Fitting an antibody to a charged helical surface of an Enterococcus phage holin

How can an antibody cover small hydrophobic patches while accommodating the charged groups around them? That is the problem posed by this site on an LLH family phage holin from Enterococcus, where valines and threonines lie among arginines, lysines and acidic residues on a largely helical surface. Every structure and binding effect described here is computed, not measured.

Target sequence: MSKEIVKNEVVKVVAEMAKREVPNEVKKRTAVATINRFLNENKDLSLSDKEIDDLIEEVVSDGSE

Starting antibody Fv: VH: QVQLVQSGAEVKKPGSSVKVSCKASGYTFSSYAMHWVRQAPGQGLEWMGVILHGDFPLDYNQRFKGRVTITADESTSTAYMELSSLRSEDTAVYYCARQDYDKGGLDYWGQGTLVTVSS VL: DIVMTQTPLSLSVTPGQPASISCRSSRSLYFESFGTFLHWYLQKPGQSPQLLIYKASDRFIGVPDRFSGSGSGTDFTLKISRVEAEDVGVYYCSQSLDTLFTFGQGTKLEIK

Computed backbone of the complex, before any changes:
């Protein structure tokens, strides 16, 4: 499933940032860019803009709480 | 006052490497991403890569196929770009540029470093 | 890669007259939570690029109000209401939606 594959990739980047003191705004911005780059490189995968927004909030909120 | 000051011009032979520095001042270095962009003579802007928070290289332009290494030293607020296996087509002005996460764009640029690759 | 296409590639303007530059992206640059990932830069002769407009329409600090940006989705316009001699240079649009930033080809603005 596209969301699961994309989530696994973006979680790696967010986890690396969580090892450092990084503001949530930076994590969210980086997550958006990472997702978009990954989808551009993997055209068999697709997420809607809403699915991307939801995924960002899920990944960053879990990391910040 | 935000300022990015780059190292001076370099003349290099094909096959060698160059390392360009970019010293930042006037802001909290770790709060902003640093990008590297080059411009060959008479040409447009070409993005090379980005490093987050002074120590996390996030991505590189695959056109360079691993010839680019971006690093930083947070203690001196200095970013570095090293380009290896230089070719004549790498002759360009190399810029560092800071990204503001809220604005999204490259809000401050270094003065540029001319790297000339010639035999 | 997100392709950014500018038109025209060069523009010759009488001082005091308006100028308009178009930029088109190969995909939408809009995300509701973050706004529009489209930015405009000016590179004056012999200088580094400088940010003019971010998020399609917001002027960067110190940029005169004769510069304005507009557009949405994939089609964007930079306008200069009254061109001055200091506006000479090359204008670039760029996207930051992707980690791999891309730039338009540039539009050279000259005074005739």
């Amino acid at each position: 499933m596209s969301k699961e594959i994309v989530k696994n990739e973006v979680v790696k980047v967010v986890a690396e940032m969580a090892k450092r003191e990084v503001p949530n705004e930076v994590k969210k911005r980086t997550a958006v860019a990472t997702i978009n780059r990954f989808l551009n490189e993997n055209k068999d995968l697709s997420l809607s803009d809403k699915e991307i927004d939801d995924l960002i909030e899920e990944v960053v909120s879990d990391g910040s709480e | 006052q935000v300022q990015l000051v780059q190292s001076g011009a370099e003349v290099k032979k094909p096959g060698s490497s160059v390392k360009v520095s970019c010293k930042a001042s006037g802001y909290t270095f770790s709060s902003y991403a640093m990008h590297w962009v080059r411009q060959a003579p008479g040409q447009g802007l070409e993005w090379m890569g980005v490093i987050l928070h002074g120590d996390f290289p996030l991505d590189y332009n695959q056109r360079f196929k691993g010839r680019v290494t971006i690093t930083a030293d947070e203690s001196t607020s200095t970013a570095y770009m090293e380009l290896s296996s230089l070719r004549s087509e790498d002759t360009a002005v190399y810029y560092c540029a800071r990204q503001d996460y809220d604005k999204g764009g490259l809000d401050y640029w270094g003065q540029g470093t001319l790297v000339t690759v010639s035999s | 890669d997100i392709v950014m296409t500018q038109t025209p590639l060069s523009l010759s303007v009488t001082p005091g007259q308006p100028a308009s530059i178009s930029c088109r992206s190969s995909r939408s640059l809009y995300f509701e939570s973050f706004g529009t990932f489209l930015h405009w830069y000016l590179q004056k002769p012999g200088q580094s690029p400088q940010l003019l407009i971010y998020k399609a329409s917001d002027r960067f600090i110190g940029v005169p109000d004769r510069f304005s940006g507009s557009g949405s989705g994939t089609d964007f316009t930079l306008k200069i209401s009254r061109v001055e001699a200091e506006d000479v240079g090359v204008y670039y649009c760029s996207q930051s939606l992707d980690t791999l930033f891309t730039f338009g080809q540039g539009t050279k603005l000259e005074i005739k």

The prefixes H: and L: mark the antibody's heavy and light chains, and residues without a prefix belong to the target. Numbering runs sequentially along each chain. Each variant is made from, and compared with, the best design so far.

1. What happens with phenylalanine in place of H:Leu52, glutamate in place of H:Tyr101 and tyrosine in place of L:Arg27? The leucine, in CDR-H2, rests against Met17 and Thr30. H:Tyr101, in CDR-H3, lies against Val26 and Arg29, and the CDR-L1 arginine grazes Asn36. Prediction: The calculation strongly disfavors this variant. It yields no reliable placement of the antibody, so contacts cannot show which substitution is responsible.

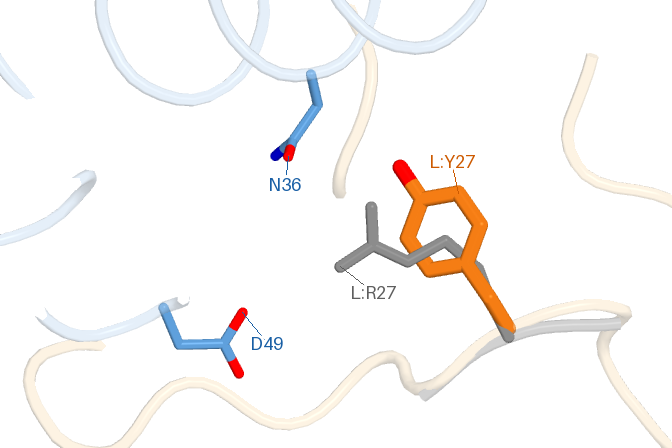
Tyrosine in place of L:Arg27, overlaid on the earlier design's pose near Asn36 and Asp49, with the old side chain gray, the new one orange and target residues blue. Each close-up shows one of several predicted models, with close polar atoms joined by dashes; the description keeps to bonds found in a majority of the models.

2. What follows from isoleucine in place of H:Gly104, leucine in place of L:Phe34 and serine in place of L:Leu100? The CDR-H3 glycine just reaches Arg29, the CDR-L1 phenylalanine covers Lys28, Arg29 and Val32, and the CDR-L3 leucine leans on Arg37. Prediction: Predicted binding is about the same, and the starting design stays. H:Ile104 finds no lasting contact, L:Leu34 keeps only Val32, and L:Ser100 brushes Arg37. Nearby, L:Phe37 loses Arg29 while L:Phe31 gains Val32, which may partly offset the lost packing.

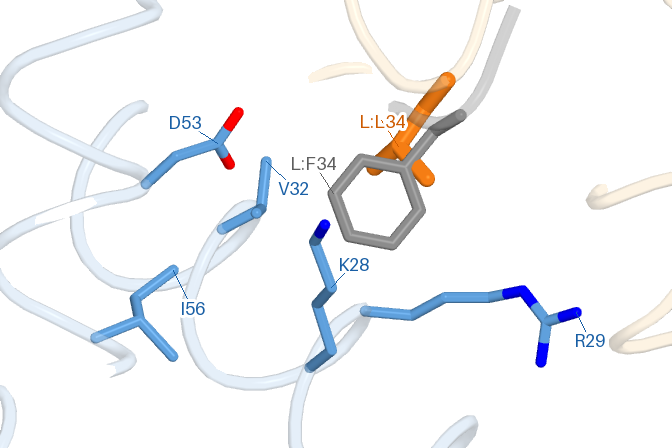
Leucine in place of L:Phe34, shown with Lys28, Arg29 and Val32.

3. How does the antibody fare with glutamate in place of H:Asp55, threonine in place of L:Ser96 and valine in place of L:Leu97? The CDR-H2 aspartate forms a salt bridge with Arg20. In CDR-L3, the serine hydrogen-bonds to Arg29, and the leucine meets Asn36 through packing and a backbone hydrogen bond. Prediction: The variant is much less likely to bind, by the model. No dependable complex emerges to explain why, but chemically conservative substitutions are evidently not always harmless in combination.

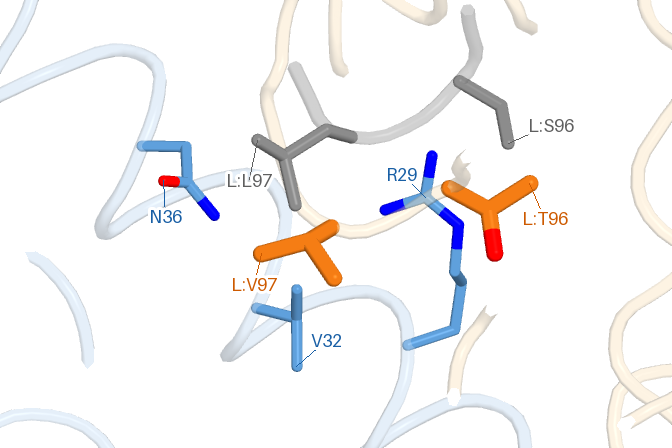
Valine in place of L:Leu97 and threonine in place of L:Ser96, with Arg29, Val32 and Asn36.

4. What is the effect of phenylalanine in place of H:Leu58, alanine in place of H:Asp59 and leucine in place of L:Phe34? In CDR-H2, H:Leu58 touches Val13 and Thr30, and H:Asp59 forms a salt bridge with Arg37. L:Phe34 covers Lys28, Arg29 and Val32. Prediction: The set is predicted to impair binding. H:Phe58 meets Val13 and Thr34, the alanine makes no steady contact, and L:Leu34 sits against Glu25, Lys28 and Arg29, with a backbone hydrogen bond to the last. The lost salt bridge and the new approach of positive L:Lys55 to Arg29 may both contribute, though no substitution is isolated.

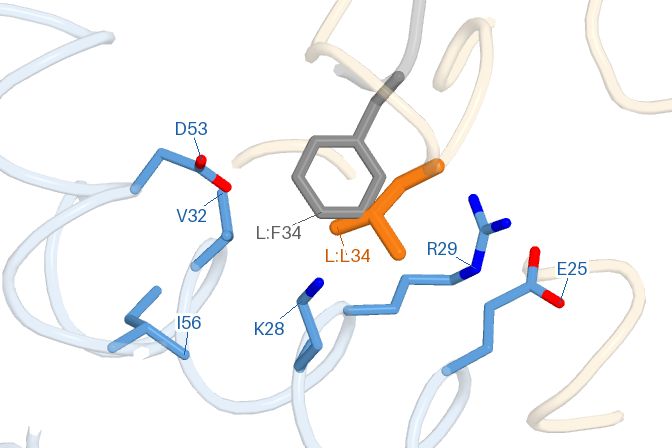
Leucine in place of L:Phe34, with Glu25, Lys28, Arg29 and Val32.

5. What comes of isoleucine in place of H:Asp55, tryptophan in place of H:Gln99 and arginine in place of H:Tyr101? The aspartate pairs with Arg20, the CDR-H3 glutamine skims Arg29, and the tyrosine contacts Val26 and Arg29. Prediction: Predicted binding is far weaker, and the antibody cannot be placed with confidence. Removing a salt bridge while adding bulk and positive charge near Arg29 could be costly, but no contacts confirm this.

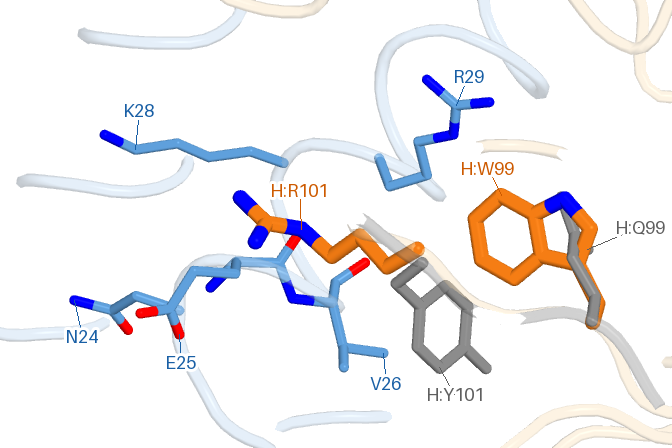
Arginine in place of H:Tyr101 and tryptophan in place of H:Gln99, overlaid on the earlier design's pose near Glu25, Val26 and Arg29.

6. What happens with aspartate in place of H:Ser31, leucine in place of H:Phe56 and phenylalanine in place of L:Leu97? The CDR-H1 serine grazes Val26, the CDR-H2 phenylalanine lies on Val13, Glu16 and Met17, and L:Leu97 holds Asn36. Prediction: This variant is predicted to bind more tightly, and all three substitutions are carried forward. H:Asp31 rests on Pro23, and L:Phe97 keeps the Asn36 contacts. H:Leu56 and H:Leu52 now both pack against Arg20 and form backbone hydrogen bonds to it. H:Leu52 also trades Met17 for Val22, while H:Asp55 loses its salt bridge. A closer fit of CDR-H2 around Arg20 may explain the gain, but the credit belongs to the set.

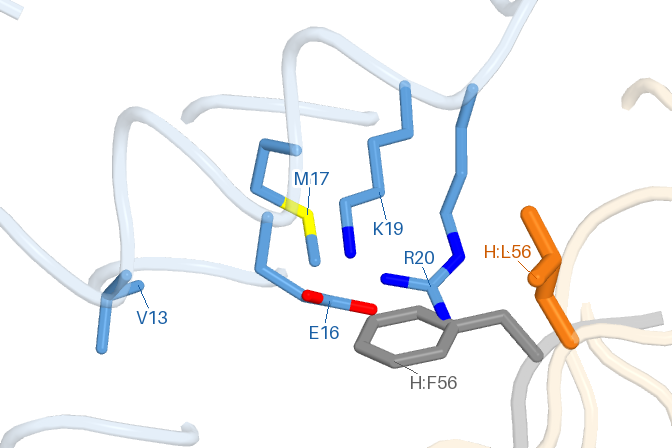
Leucine in place of H:Phe56, with Val13, Glu16, Met17, Lys19 and Arg20.

7. What does aspartate in place of H:Gly104 do? In the best design so far, this glycine has no consistent contact with the target. Prediction: The substitution is predicted to improve binding and is kept. The aspartate lies against Arg29 and forms a salt bridge with it. L:Ser96 gains a backbone hydrogen bond to Arg29 as H:Tyr101 loses one, and L:Glu32 gains packing against Asp49. The likely benefit is a countercharge for an arginine otherwise flanked by aromatic rings of the antibody.

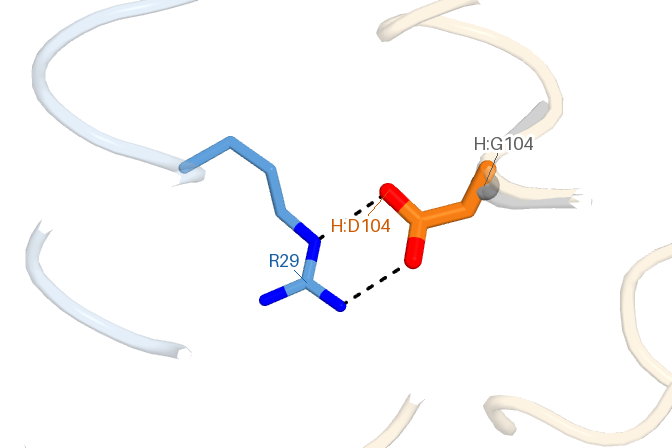
Aspartate in place of H:Gly104, shown with Arg29.

8. How does binding respond to tyrosine in place of H:Leu56, tyrosine in place of H:Asp104 and aspartate in place of L:Phe37? The leucine contacts Lys19 and Arg20, while H:Asp104 and the CDR-L1 phenylalanine both engage Arg29. Prediction: The combination is heavily disfavored by the calculation. H:Tyr56 meets Glu16 and Arg20, H:Tyr104 touches Arg29 without a salt bridge, and L:Asp37 hardly reaches it. H:Leu52 lets go of Arg20, and L:Lys55 comes close to Arg29. Disruption around both arginines is a plausible cause.

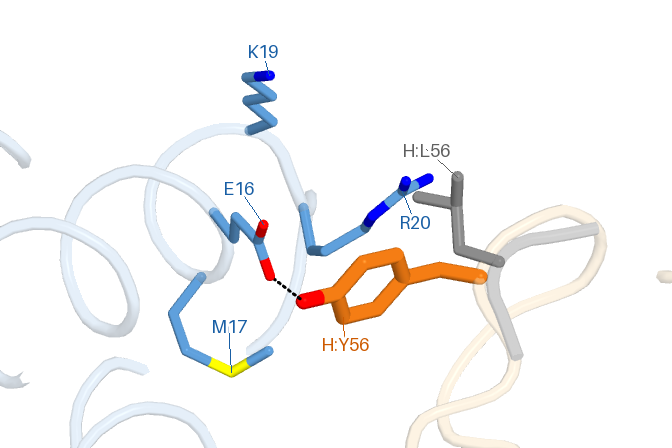
Tyrosine in place of H:Leu56, with Glu16, Met17, Lys19 and Arg20.

9. What about tyrosine in place of H:Ser30? This CDR-H1 serine makes only glancing contact with Val22. Prediction: The variant is predicted to bind more weakly. The ring merely brushes Glu21 and Val22, while H:Leu52 loses Arg20 and Val22. The added bulk seems to unsettle the neighboring loop and offer little in return.

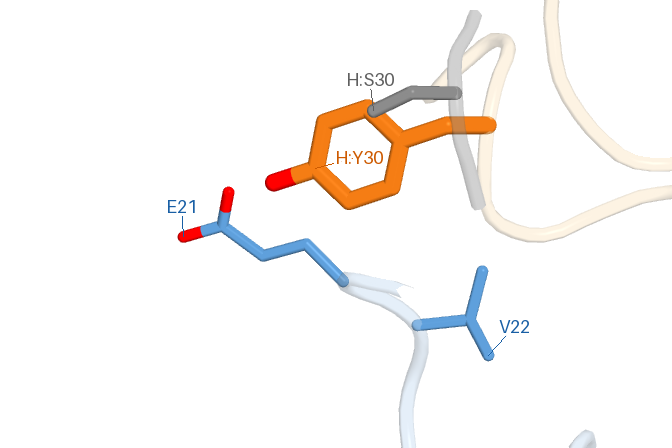
Tyrosine in place of H:Ser30, with Glu21 and Val22.

10. What results from lysine in place of L:Ser33, isoleucine in place of L:Phe34 and tyrosine in place of L:Asp98? In CDR-L1, the serine hydrogen-bonds to Asp53 and the phenylalanine covers Lys28, Arg29 and Val32. The CDR-L3 aspartate lies against Asn36 and Arg37. Prediction: By the model, binding becomes far less likely. There is no trustworthy bound structure, so the cause remains open.

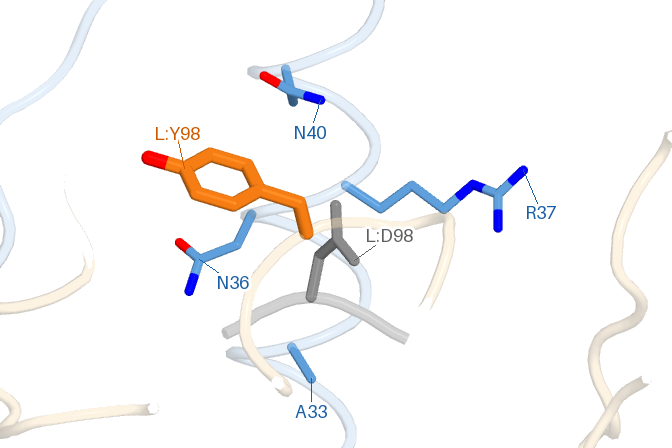
Tyrosine in place of L:Asp98, overlaid on the earlier design's pose near Ala33, Asn36, Arg37 and Asn40.

11. What follows from glutamate in place of H:Leu56, glycine in place of H:Leu58 and isoleucine in place of L:Leu100? H:Leu56 contacts Lys19 and Arg20, H:Leu58 now touches Arg20 and Thr30, and L:Leu100 leans on Arg37. Prediction: These substitutions are predicted to impair binding greatly. The glutamate forms a salt bridge with Arg20 and the isoleucine keeps Arg37, but the glycine holds nothing. H:Leu52 loses Val22 and Val26, and H:Asp31 loses Pro23. The new charge pair apparently cannot make up for the missing packing.

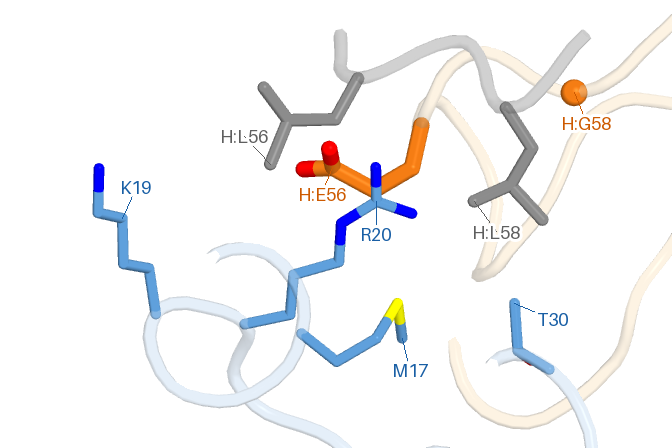
Glutamate in place of H:Leu56 and glycine in place of H:Leu58, with Met17, Lys19, Arg20 and Thr30.

12. How does the antibody fare with threonine in place of H:Tyr101, tyrosine in place of H:Asp104 and glutamine in place of L:Glu32? H:Tyr101 now rests on Glu25 and Val26, and the aspartate pairs with Arg29. The CDR-L1 glutamate meets Asp49 through packing and a backbone hydrogen bond. Prediction: Predicted binding is much weaker. No reliable arrangement is found, so a role for the missing charge beside Arg29 is only conjecture.

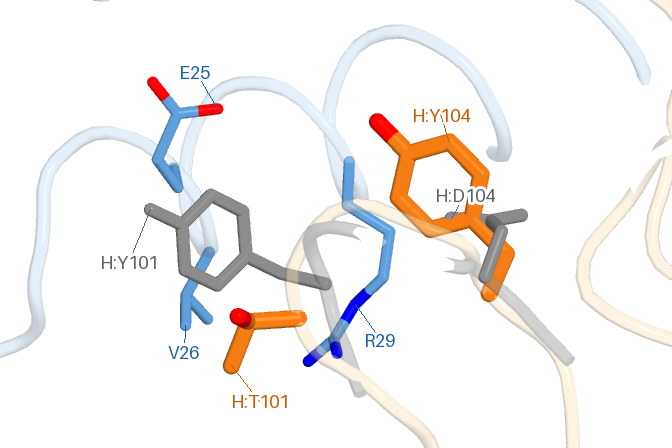
Threonine in place of H:Tyr101 and tyrosine in place of H:Asp104, with Glu25, Val26 and Arg29.

13. What does arginine in place of L:Ser96 do? The serine makes a backbone hydrogen bond to Arg29. Prediction: The calculation strongly disfavors it. The hydrogen bond survives, but the new positive charge sits close to Arg29, making repulsion a likely cause. Across the interface, H:Leu52 also loses Arg20, and H:His53 loses its packing against Glu21.

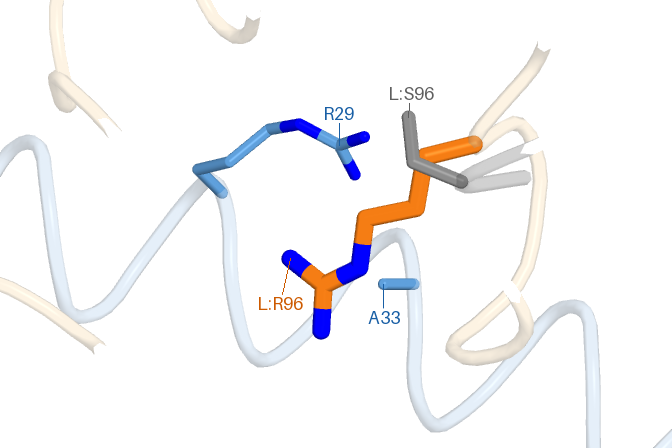
Arginine in place of L:Ser96, with Arg29 and Ala33.

14. What happens with glutamine in place of L:Glu32 alone? The glutamate lies against Asp49 and makes a backbone hydrogen bond to it. Prediction: Predicted binding is essentially unchanged, and the substitution is not kept. Glutamine preserves both interactions, suggesting that they do not depend on charge, although H:Leu52 and H:Pro57 lose some contact with Arg20. This points to the heavy-chain substitutions as the likelier trouble in variant 12.

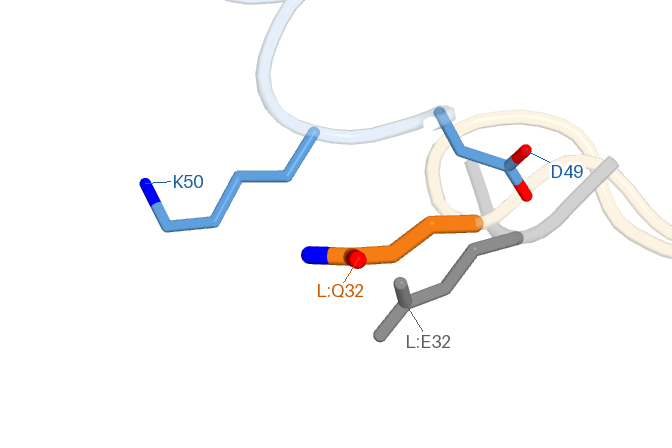
Glutamine in place of L:Glu32, with Asp49 and Lys50.

15. What is the effect of phenylalanine in place of H:Leu58 by itself? The leucine touches Arg20 and Thr30. Prediction: The variant is predicted to bind far more weakly. The ring keeps only Thr30, and H:Leu52 loses Arg20 and Val22. Phenylalanine may be too bulky for this position, a reading that also fits variant 4.

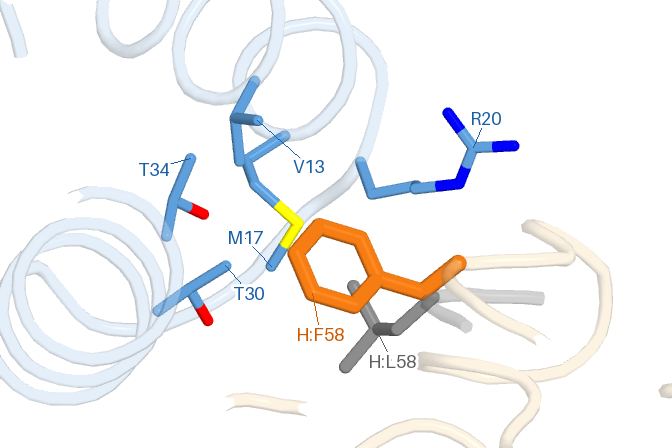
Phenylalanine in place of H:Leu58, with Val13, Met17, Arg20, Thr30 and Thr34.

16. What comes of phenylalanine in place of H:Leu56, restoring the starting residue? The leucine packs against Lys19 and Arg20, with a backbone hydrogen bond to the latter. Prediction: The reversal is predicted to impair binding. The ring reaches Glu16, Met17 and Arg20, while H:Leu52 returns to Met17 and gives up Arg20 and Val22. Leucine here therefore probably contributes to the gain in variant 6, perhaps by letting the loop settle around Arg20.

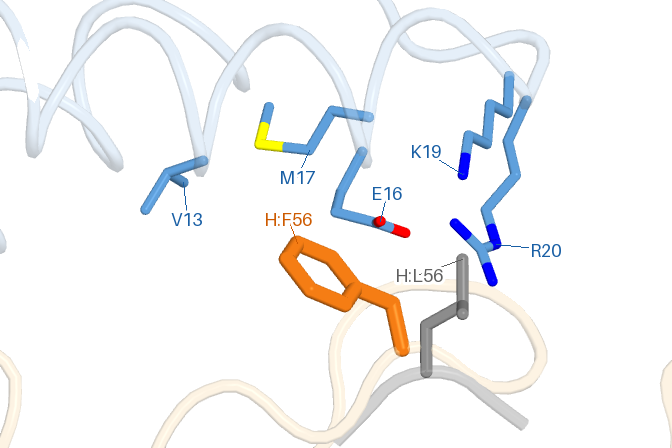
Phenylalanine in place of H:Leu56, with Glu16, Met17, Lys19 and Arg20.

The best design overall is variant 7, carrying aspartate in place of H:Ser31, leucine in place of H:Phe56, aspartate in place of H:Gly104 and phenylalanine in place of L:Leu97. The calculation strongly favors it over the start, with moderate confidence in its modelled interface.

Final sequence: VH: QVQLVQSGAEVKKPGSSVKVSCKASGYTFSDYAMHWVRQAPGQGLEWMGVILHGDLPLDYNQRFKGRVTITADESTSTAYMELSSLRSEDTAVYYCARQDYDKDGLDYWGQGTLVTVSS VL: DIVMTQTPLSLSVTPGQPASISCRSSRSLYFESFGTFLHWYLQKPGQSPQLLIYKASDRFIGVPDRFSGSGSGTDFTLKISRVEAEDVGVYYCSQSFDTLFTFGQGTKLEIK

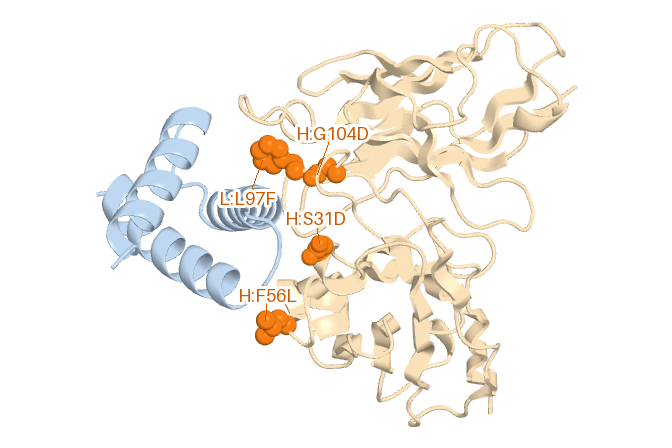
The whole final complex, with the target pale blue, the antibody pale orange and side chains that differ from the start as orange spheres.

What does this target want from a binder? The predictions favor a close fit around two of its arginines. At Arg20, they favor leucine over phenylalanine at H:56 and H:58, in a loop that offers both packing and backbone hydrogen bonds, with H:Leu52 also reaching Val22, Val26 and Thr30. At Arg29, they favor a negative charge at H:104, alongside small, neutral L:Ser96 and the rings of L:Phe34 and L:Phe37.

The rest of the modelled interface includes aromatic packing by H:Tyr101 on Glu25 and Val26 and by L:Phe31 around Val32 and Ile52, with CDR-L3 along Asn36 and Arg37. Side-chain needs there are less certain, and the separate value of H:Asp31 and L:Phe97 is untested. The predictions argue against positive charge beside Arg29, against aromatic bulk at H:30, H:56 or H:58, and, more tentatively, against trading CDR-H2 packing for a salt bridge.